# Side-chain choices in a minibinder against a plant dehydrogenase-family protein

The target was a 3-beta hydroxysteroid dehydrogenase/isomerase domain-containing protein from flowering plants (Mesangiospermae). Its binding site spanned helices and loops carrying both nonpolar and charged side chains.

Target sequence: MGLRRKRCGSEADGSDRHLVSIEMEDWAEAAWGLGRLGSTLVERLLQRGYTVHAAVQHHDELQFNGLASDNKKLKIFHSDPYDYQSIVDALKGCSGLFYTFEPPKDQPSYDEFMAEVEVRAAHNVLEACAQTETMEKVVFTSSVTAVVWRDDRKSTASDLDERHWSDINFCRKYKLWHAVSKTLAEKTAWALAMDRGVNMVSINAGLIMGPDLSITNPYLKGAAEMYEDGVLVTVDLNSLVEAHICVYEDISSYGRYLSFNHVINRHEDAIKLAQMLTSSAPMLPQSCDQEMKIIQQRISNKKLNKLMVNFQVGSDENSS

Starting minibinder, 63 residues: LEPLSNVQIRDKLEDAKEAGDDKAILEVMQGYKAELSVFFKASIKELFKDSKNQGIKEFLAII

The two are predicted to dock like this:
Amino acid sequence: MGLRRKRCGSEADGSDRHLVSIEMEDWAEAAWGLGRLGSTLVERLLQRGYTVHAAVQHHDELQFNGLASDNKKLKIFHSDPYDYQSIVDALKGCSGLFYTFEPPKDQPSYDEFMAEVEVRAAHNVLEACAQTETMEKVVFTSSVTAVVWRDDRKSTASDLDERHWSDINFCRKYKLWHAVSKTLAEKTAWALAMDRGVNMVSINAGLIMGPDLSITNPYLKGAAEMYEDGVLVTVDLNSLVEAHICVYEDISSYGRYLSFNHVINRHEDAIKLAQMLTSSAPMLPQSCDQEMKIIQQRISNKKLNKLMVNFQVGSDENSS
Amino acid sequence: LEPLSNVQIRDKLEDAKEAGDDKAILEVMQGYKAELSVFFKASIKELFKDSKNQGIKEFLAII
């Protein structure tokens, strides 16, 4: 639609296939390490016909080796978020970026130092985007933990949404380092995007479900409080990948988008989640459920849901 | 006993574990037993799963 008007107007020649292939040749994704989100996103983007620059931080790239050897549209870059030139090289010629931070493998846990690491990585990546003349849109992966940790969260009846930010001082006080890191990195990225004129949108993901998810996951440090506040939300990986592609391809997308497809607000669902997250086989007696209640959901993803109403990722054509 | 949120109780337990202070761990666990959510119980079972202290093992068995 808008892309056609910009480029077609200067080349009225009957070569409509070139306009589609130009759109399909845009962008790079920066993914450090073996993140499930990053690798699934790369696979899905290749299936949609995109040319992909996949940036990996380590030579442990076995998940991409088969894809790279079998698909000429995939290029692997060894990129370090602290090596600015490696980022610039990975982005060269790309029209888009999907950015997801993965902690370094030698320091996989969140602490105050990791917040500095994530902020610096976000800064370098956004600066590199600003220097990439072909760059048209950045999709920045953030977290619901950059939204929900507010000092007033217990006293308000209104839903949290994309307008809300976690309070960094509150998060530091309670050593919620995942929330500190995600909030500071996202704010740094927005400040640079605004100052440099980079077109950025963010996906603020709930807890990403997966087979290796553990109660020690740093997102879950406040799980009890998030549950009680009605803001404990999860997202499956395929829905999260679809959300990333949706906000990238939709020219009307702007700002932040909360992405989740499950609310943990029933006691039985909380028990199921807790049992799934425990690697040691605990004997949790089924607690008496005489105070079973459905906790009111206090967080809204309506903005993303509205955007995704007409989105199709080559899925599900029989259900309508 | 001062009222603490689950995050604050977890912080006390993690500090005591880092210090190797099994007595402090038990005091916090026993003192706040009634305030423990299902998510927090799962967390402390995982955090102390390899403990050799008999009192800690017994506490984990009843929650």

In the starting model, the binder's first helix lay against target Tyr174, Lys221, Ala224 and Glu225. Its third helix faced a surface that included target Ile215, Tyr227, Leu232, Ala270 and Ala274.

All structures and binding effects here were predicted by computation, not measured in experiments. Each design was made from the best one so far, called the baseline, and compared with it.

## The two contact helices

The V7R/V38L design was a poorer predicted binder than the start. Binder Val7 had rested against target Tyr174 and Glu225, and binder Val38 against target Ala270 and Ala274. The variant could not be placed reliably, so its contacts were unknown. Either longer side chain might have fitted badly, but their effects could not be separated.

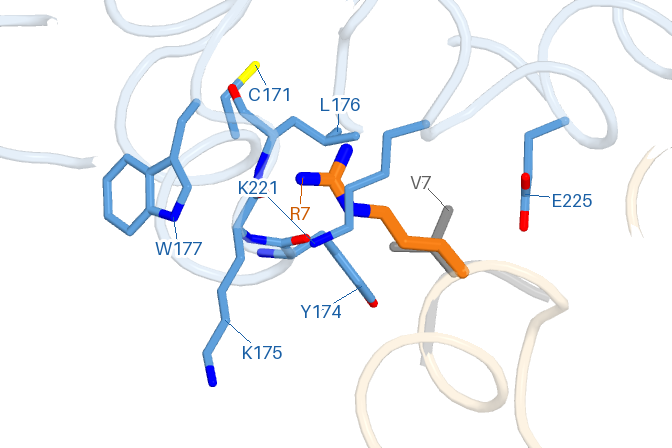
V7R overlaid on the baseline pose near target Tyr174, Lys221 and Glu225, with the old side chain gray, the new one orange and target residues blue. Each close-up shows one of several predicted models, with close polar atoms joined by dashes; the text counts only contacts that most of the models share.

With R10L/I62S, the modelled interaction got stronger, and this design became the baseline. Binder Arg10 had lain against target Lys221, whereas Leu10 made no consistent contact. In the binder's fourth helix, Ser62 grazed target Leu284, while Ile62 had lacked a stable partner. Removing a positive charge beside a lysine plausibly eased repulsion, although neither substitution was tested alone.

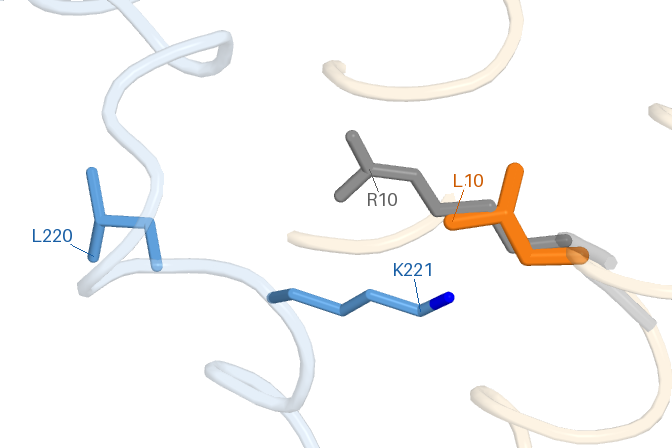
R10L beside target Leu220 and Lys221.

E14D/F39W was predicted to be very harmful. Binder Glu14 had only brushed target Lys221, but binder Phe39 had sat in a pocket lined by target Ala223, Ala224, Tyr227, Leu232, Ala270, Leu273 and Ala274. No dependable pose emerged for the variant. Tryptophan's larger ring system may have overfilled the pocket, though shortening the acid at position 14 could also have mattered.

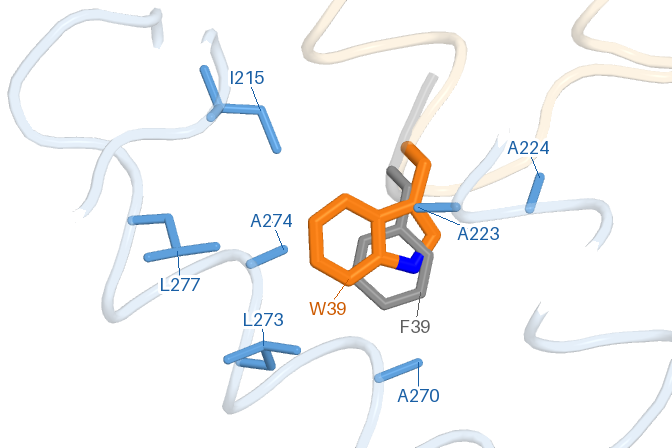
F39W among target Ala223, Ala224, Ala270, Leu273 and Ala274.

N6M alone made the modelled interaction much weaker. Binder Asn6, at the start of the first helix, had touched target Ala224 and hydrogen-bonded through its backbone to target Glu225. Methionine's contacts could not be established. Because it has the same backbone groups, the loss suggested that asparagine's compact, polar side chain mattered for local fit or helix shape.

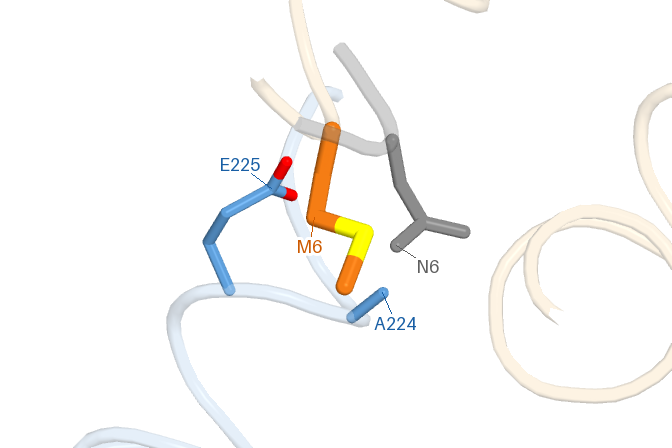
N6M superimposed on the baseline pose beside target Ala224 and Glu225.

F39H/A61S gave a far poorer predicted binder, whose position on the target was uncertain. Binder Ala61, in the fourth helix, had made no lasting contact, so suspicion fell on the loss of Phe39, without proof. Histidine is smaller and more polar than phenylalanine, and burying its ring nitrogens among alanines and leucines would probably be costly.

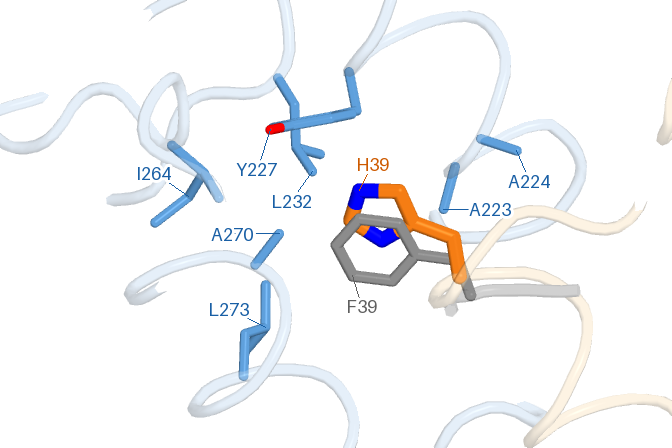
F39H laid onto the baseline pose among target Tyr227, Leu232, Ile264 and Leu273.

The modelled interaction got weaker with A42W. In the binder's third helix, Ala42 had fitted against target Ile215, while Trp42 leaned on target Ala274 instead. Binder Val38 lost its contact with that alanine, and binder Asp11 lost its salt bridge to target Lys221. The first helix gained contacts, including ones to target Trp149 and Glu228, suggesting that the bulky ring had shifted the binder into a less favorable position.

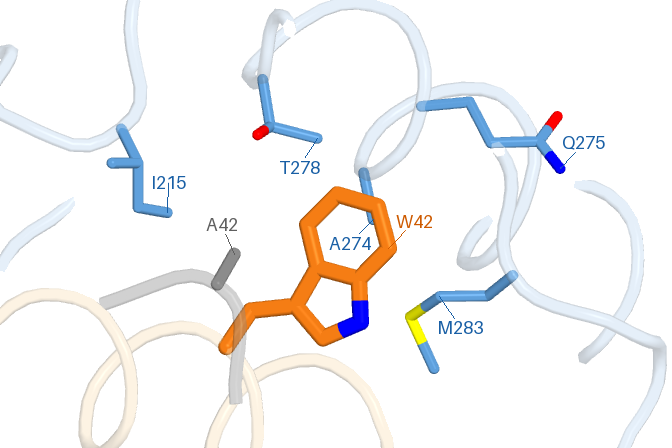
A42W with target Ile215, Ala274 and Thr278.

## The amino-terminal region and the third-helix surface

Q8S/S62I was predicted to be helpful and was carried forward, restoring the original Ile62 while retaining Leu10. Binder Gln8 had pressed against target Tyr174, which Ser8 only skimmed, and the faint contact from position 62 disappeared. Binder Pro3 now met target Tyr174 and formed a backbone hydrogen bond to target Arg153. Binder Leu4 reached target Trp149, although Val7 lost its packing against target Glu225. The smaller serine may have let the amino terminus settle closer, but its effect was not isolated.

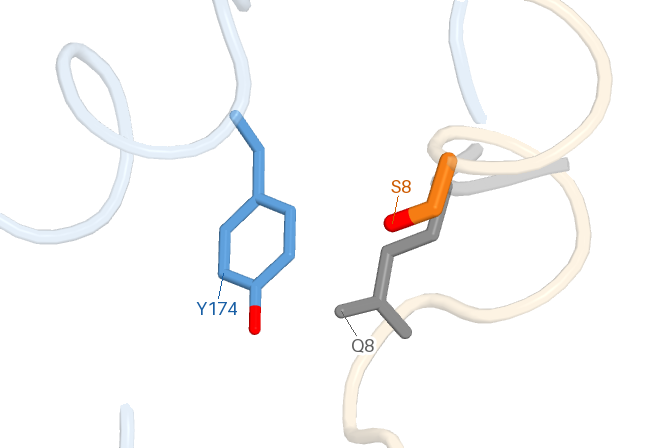
Q8S next to target Tyr174.

D11E/E46D greatly weakened the modelled interaction. Binder Asp11 had formed a salt bridge with target Lys221, while binder Glu46 had contacted target Ile215 and hydrogen-bonded to target Ser279. The variant had no trustworthy pose. Both charges were preserved, so geometry was the likelier problem: too much length at position 11, too little at 46, or both.

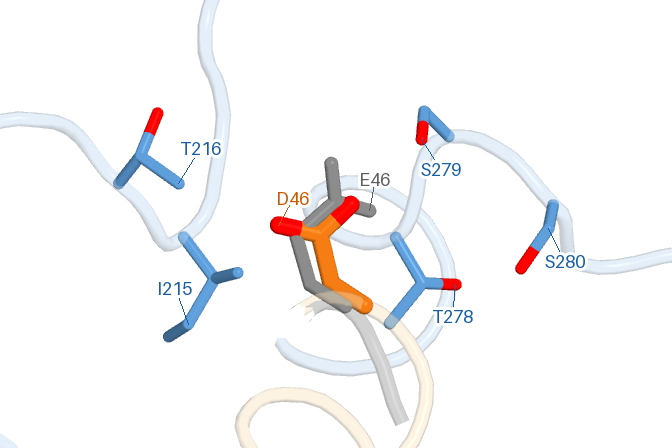
E46D overlaid on the baseline pose near target Ile215, Thr216 and Ser279.

The S5A/N6D design was a much poorer predicted binder, with no clear placement. Binder Ser5 and Asn6 had both made backbone hydrogen bonds to target Glu225. Aspartate would put a negative charge near that glutamate, and alanine would remove a hydroxyl of the kind that often caps a helix. Either could have disturbed this junction of loop and helix.

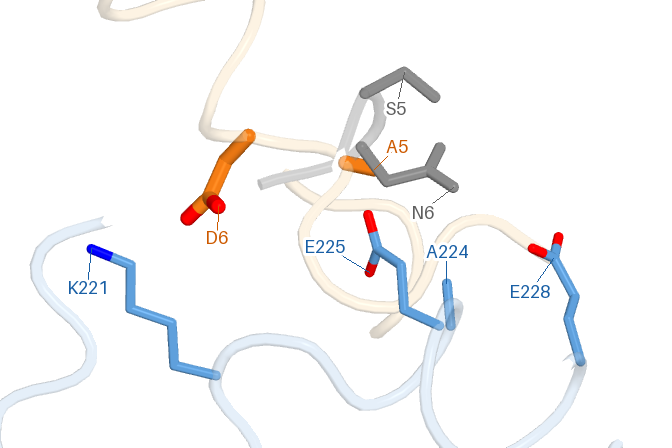
S5A/N6D superimposed on the baseline pose near target Ala224, Glu225 and Glu228.

On its own, F39Y was predicted to be highly harmful. Binder Phe39 had been surrounded by largely nonpolar target side chains, including Leu232, Leu273 and Leu277, and the tyrosine variant could not be positioned with confidence. Only a hydroxyl had been added. The pocket probably lacked the room or a hydrogen-bond partner for it, an inference consistent with the tryptophan and histidine designs.

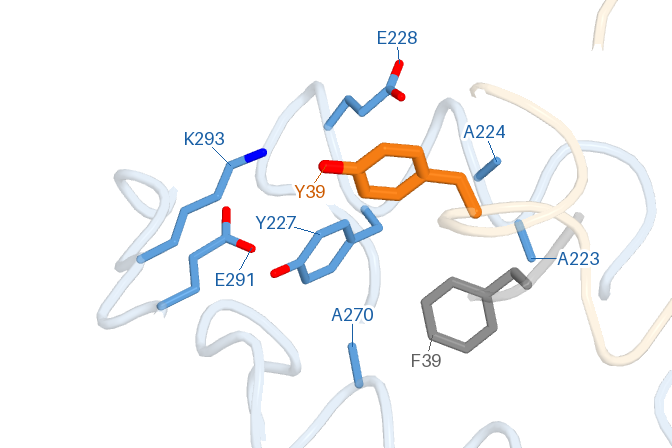
F39Y laid onto the baseline pose near target Ala223, Tyr227 and Ala270.

With S37I/S43M, the modelled interaction became far weaker. Binder Ser37, in the loop before the third helix, had lightly touched target Ala224, and Ser43, within that helix, had grazed target Ile215. The new contacts were unresolved. One or both sites may have lacked space for a larger hydrophobic side chain, though such faint contacts explained little.

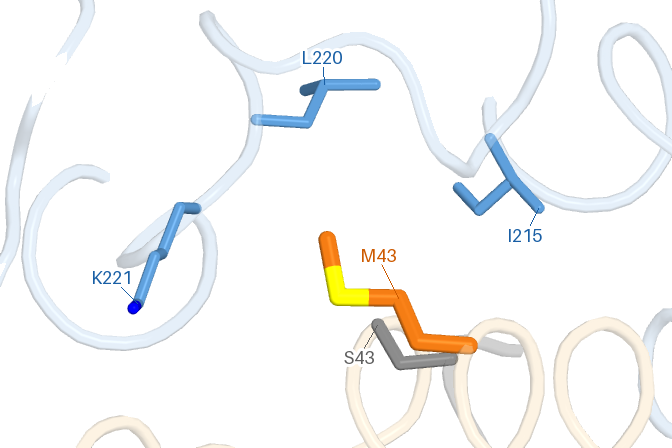
S43M with target Ile215, Leu220 and Lys221.

## Around target Tyr174, Lys221 and Ala224

P3E/V7H produced a poorer predicted binder. Binder Glu3 kept the backbone hydrogen bond to target Arg153 but lost proline's packing against target Phe170 and Tyr174. Binder His7 retained valine's backbone bond to target Glu225, added a hydrogen bond to the backbone of target Tyr174, and lay against that residue, Leu176 and Lys221. The salt bridge to this lysine passed from binder Asp11 to Glu14. Losing proline's ring may have outweighed these gains, or histidine itself may have been unfavorable.

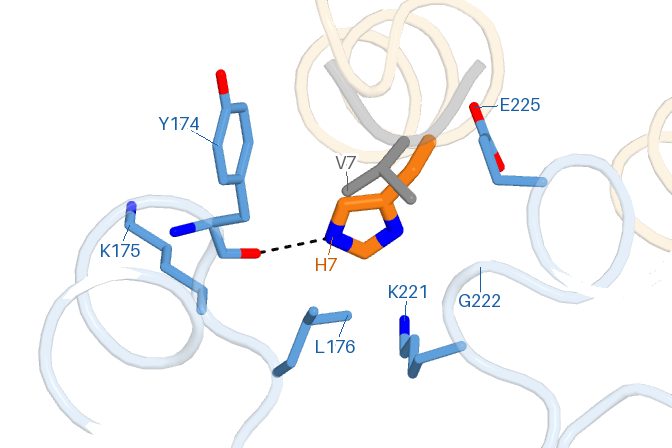
V7H among target Tyr174, Leu176, Lys221 and Glu225.

D11W was predicted to be severely harmful. It removed the carboxylate through which binder Asp11 had paired with target Lys221, and no reliable complex resulted. A large aromatic group probably suited this polar site poorly in both size and chemistry.

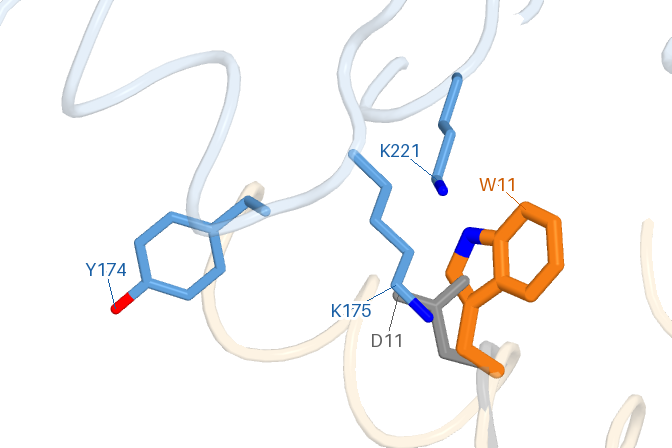
D11W overlaid on the baseline pose beside target Tyr174, Lys175 and Lys221.

D11N gave a better predicted binder and became the baseline. In place of aspartate's salt bridge, binder Asn11 hydrogen-bonded to target Lys221 and to the backbone of target Tyr174, while resting against target Lys175. Salt bridges also formed from binder Glu14 to target Lys221 and from binder Asp15 to target Lys175. Asparagine is about the size of aspartate but can donate as well as accept hydrogen bonds, which apparently served this position better than a charge.

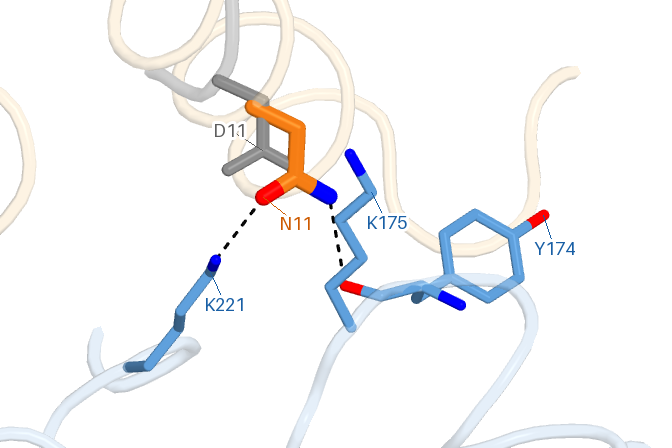
D11N beside target Tyr174, Lys175 and Lys221.

The modelled interaction grew stronger with F40T, which was also kept. Binder Phe40, in the third helix, had no persistent target contact, and Thr40 only brushed target Ala224. Meanwhile, binder Glu2 lost its contacts with target Tyr174, and binder Pro3 its backbone bond to target Arg153. These contact changes did not explain the improvement.

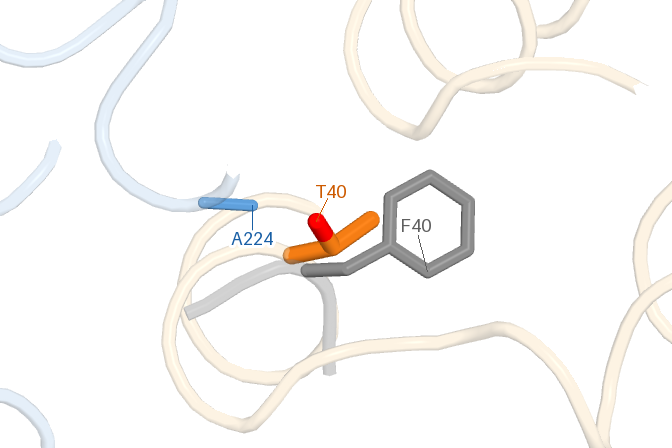
F40T next to target Ala224.

V7L was predicted to be harmless but brought no clear gain, so the baseline kept valine. Both binder side chains lay against target Tyr174 and Lys221, and the backbone hydrogen bond to target Glu225 persisted. Leucine exchanged packing against that glutamate for contact with target Leu176, suggesting room for a slightly longer aliphatic group.

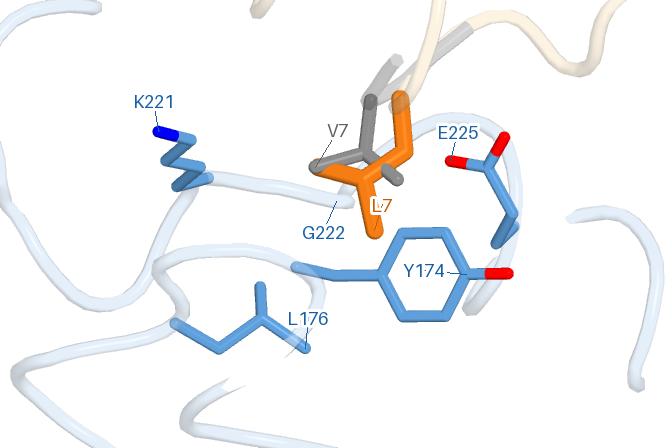
V7L among target Tyr174, Leu176, Lys221 and Glu225.

## The interface as a whole

The best design overall differed from the start by Q8S/R10L/D11N/F40T. It was a far better predicted binder, with a confidently modelled interface.

Final sequence: LEPLSNVSILNKLEDAKEAGDDKAILEVMQGYKAELSVFTKASIKELFKDSKNQGIKEFLAII

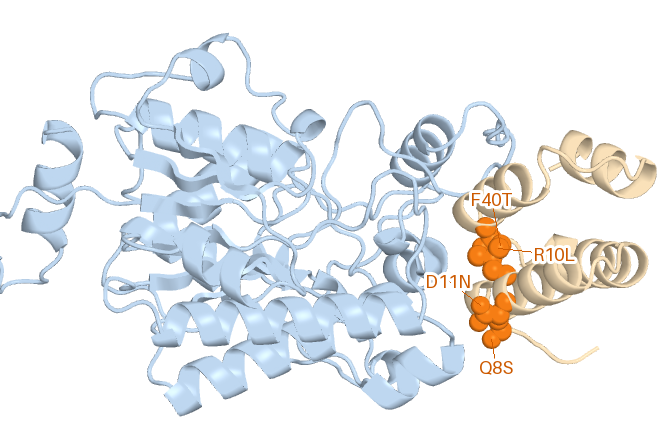
The final complex, with the target pale blue, the binder pale orange and side chains that differ from the start as orange spheres.

On the binder's third helix, the predictions favored Phe39 in the target's nonpolar pocket, flanked by compact Val38 against target Ala270, Ile271 and Ala274 and by small Ala42 against target Ile215. Binder Glu46 reached target Ile215 and Thr216, and threonine was preferred to phenylalanine at position 40.

On the first helix, they favored Asn6 and an aliphatic residue, valine or leucine, at position 7, with backbone hydrogen bonds from both positions to target Glu225. A small neutral amide suited position 11, with binder Glu14 and Asp15 supplying the charges that paired with target Lys221 and Lys175. Binder Ser8 and Leu10 had support only from paired substitutions.

The predictions argued most directly against methionine at binder position 6, tyrosine at 39, and tryptophan at 11 or 42. With less certainty, because the substitutions came in pairs, they also discouraged histidine or tryptophan at 39, an acid at 6, arginine or histidine at 7, and added bulk at 37 and 43. Overall, they favored a closely fitted phenyl ring in the pocket, modest side chains around it, and hydrogen-bonding and acidic groups facing the target's lysines.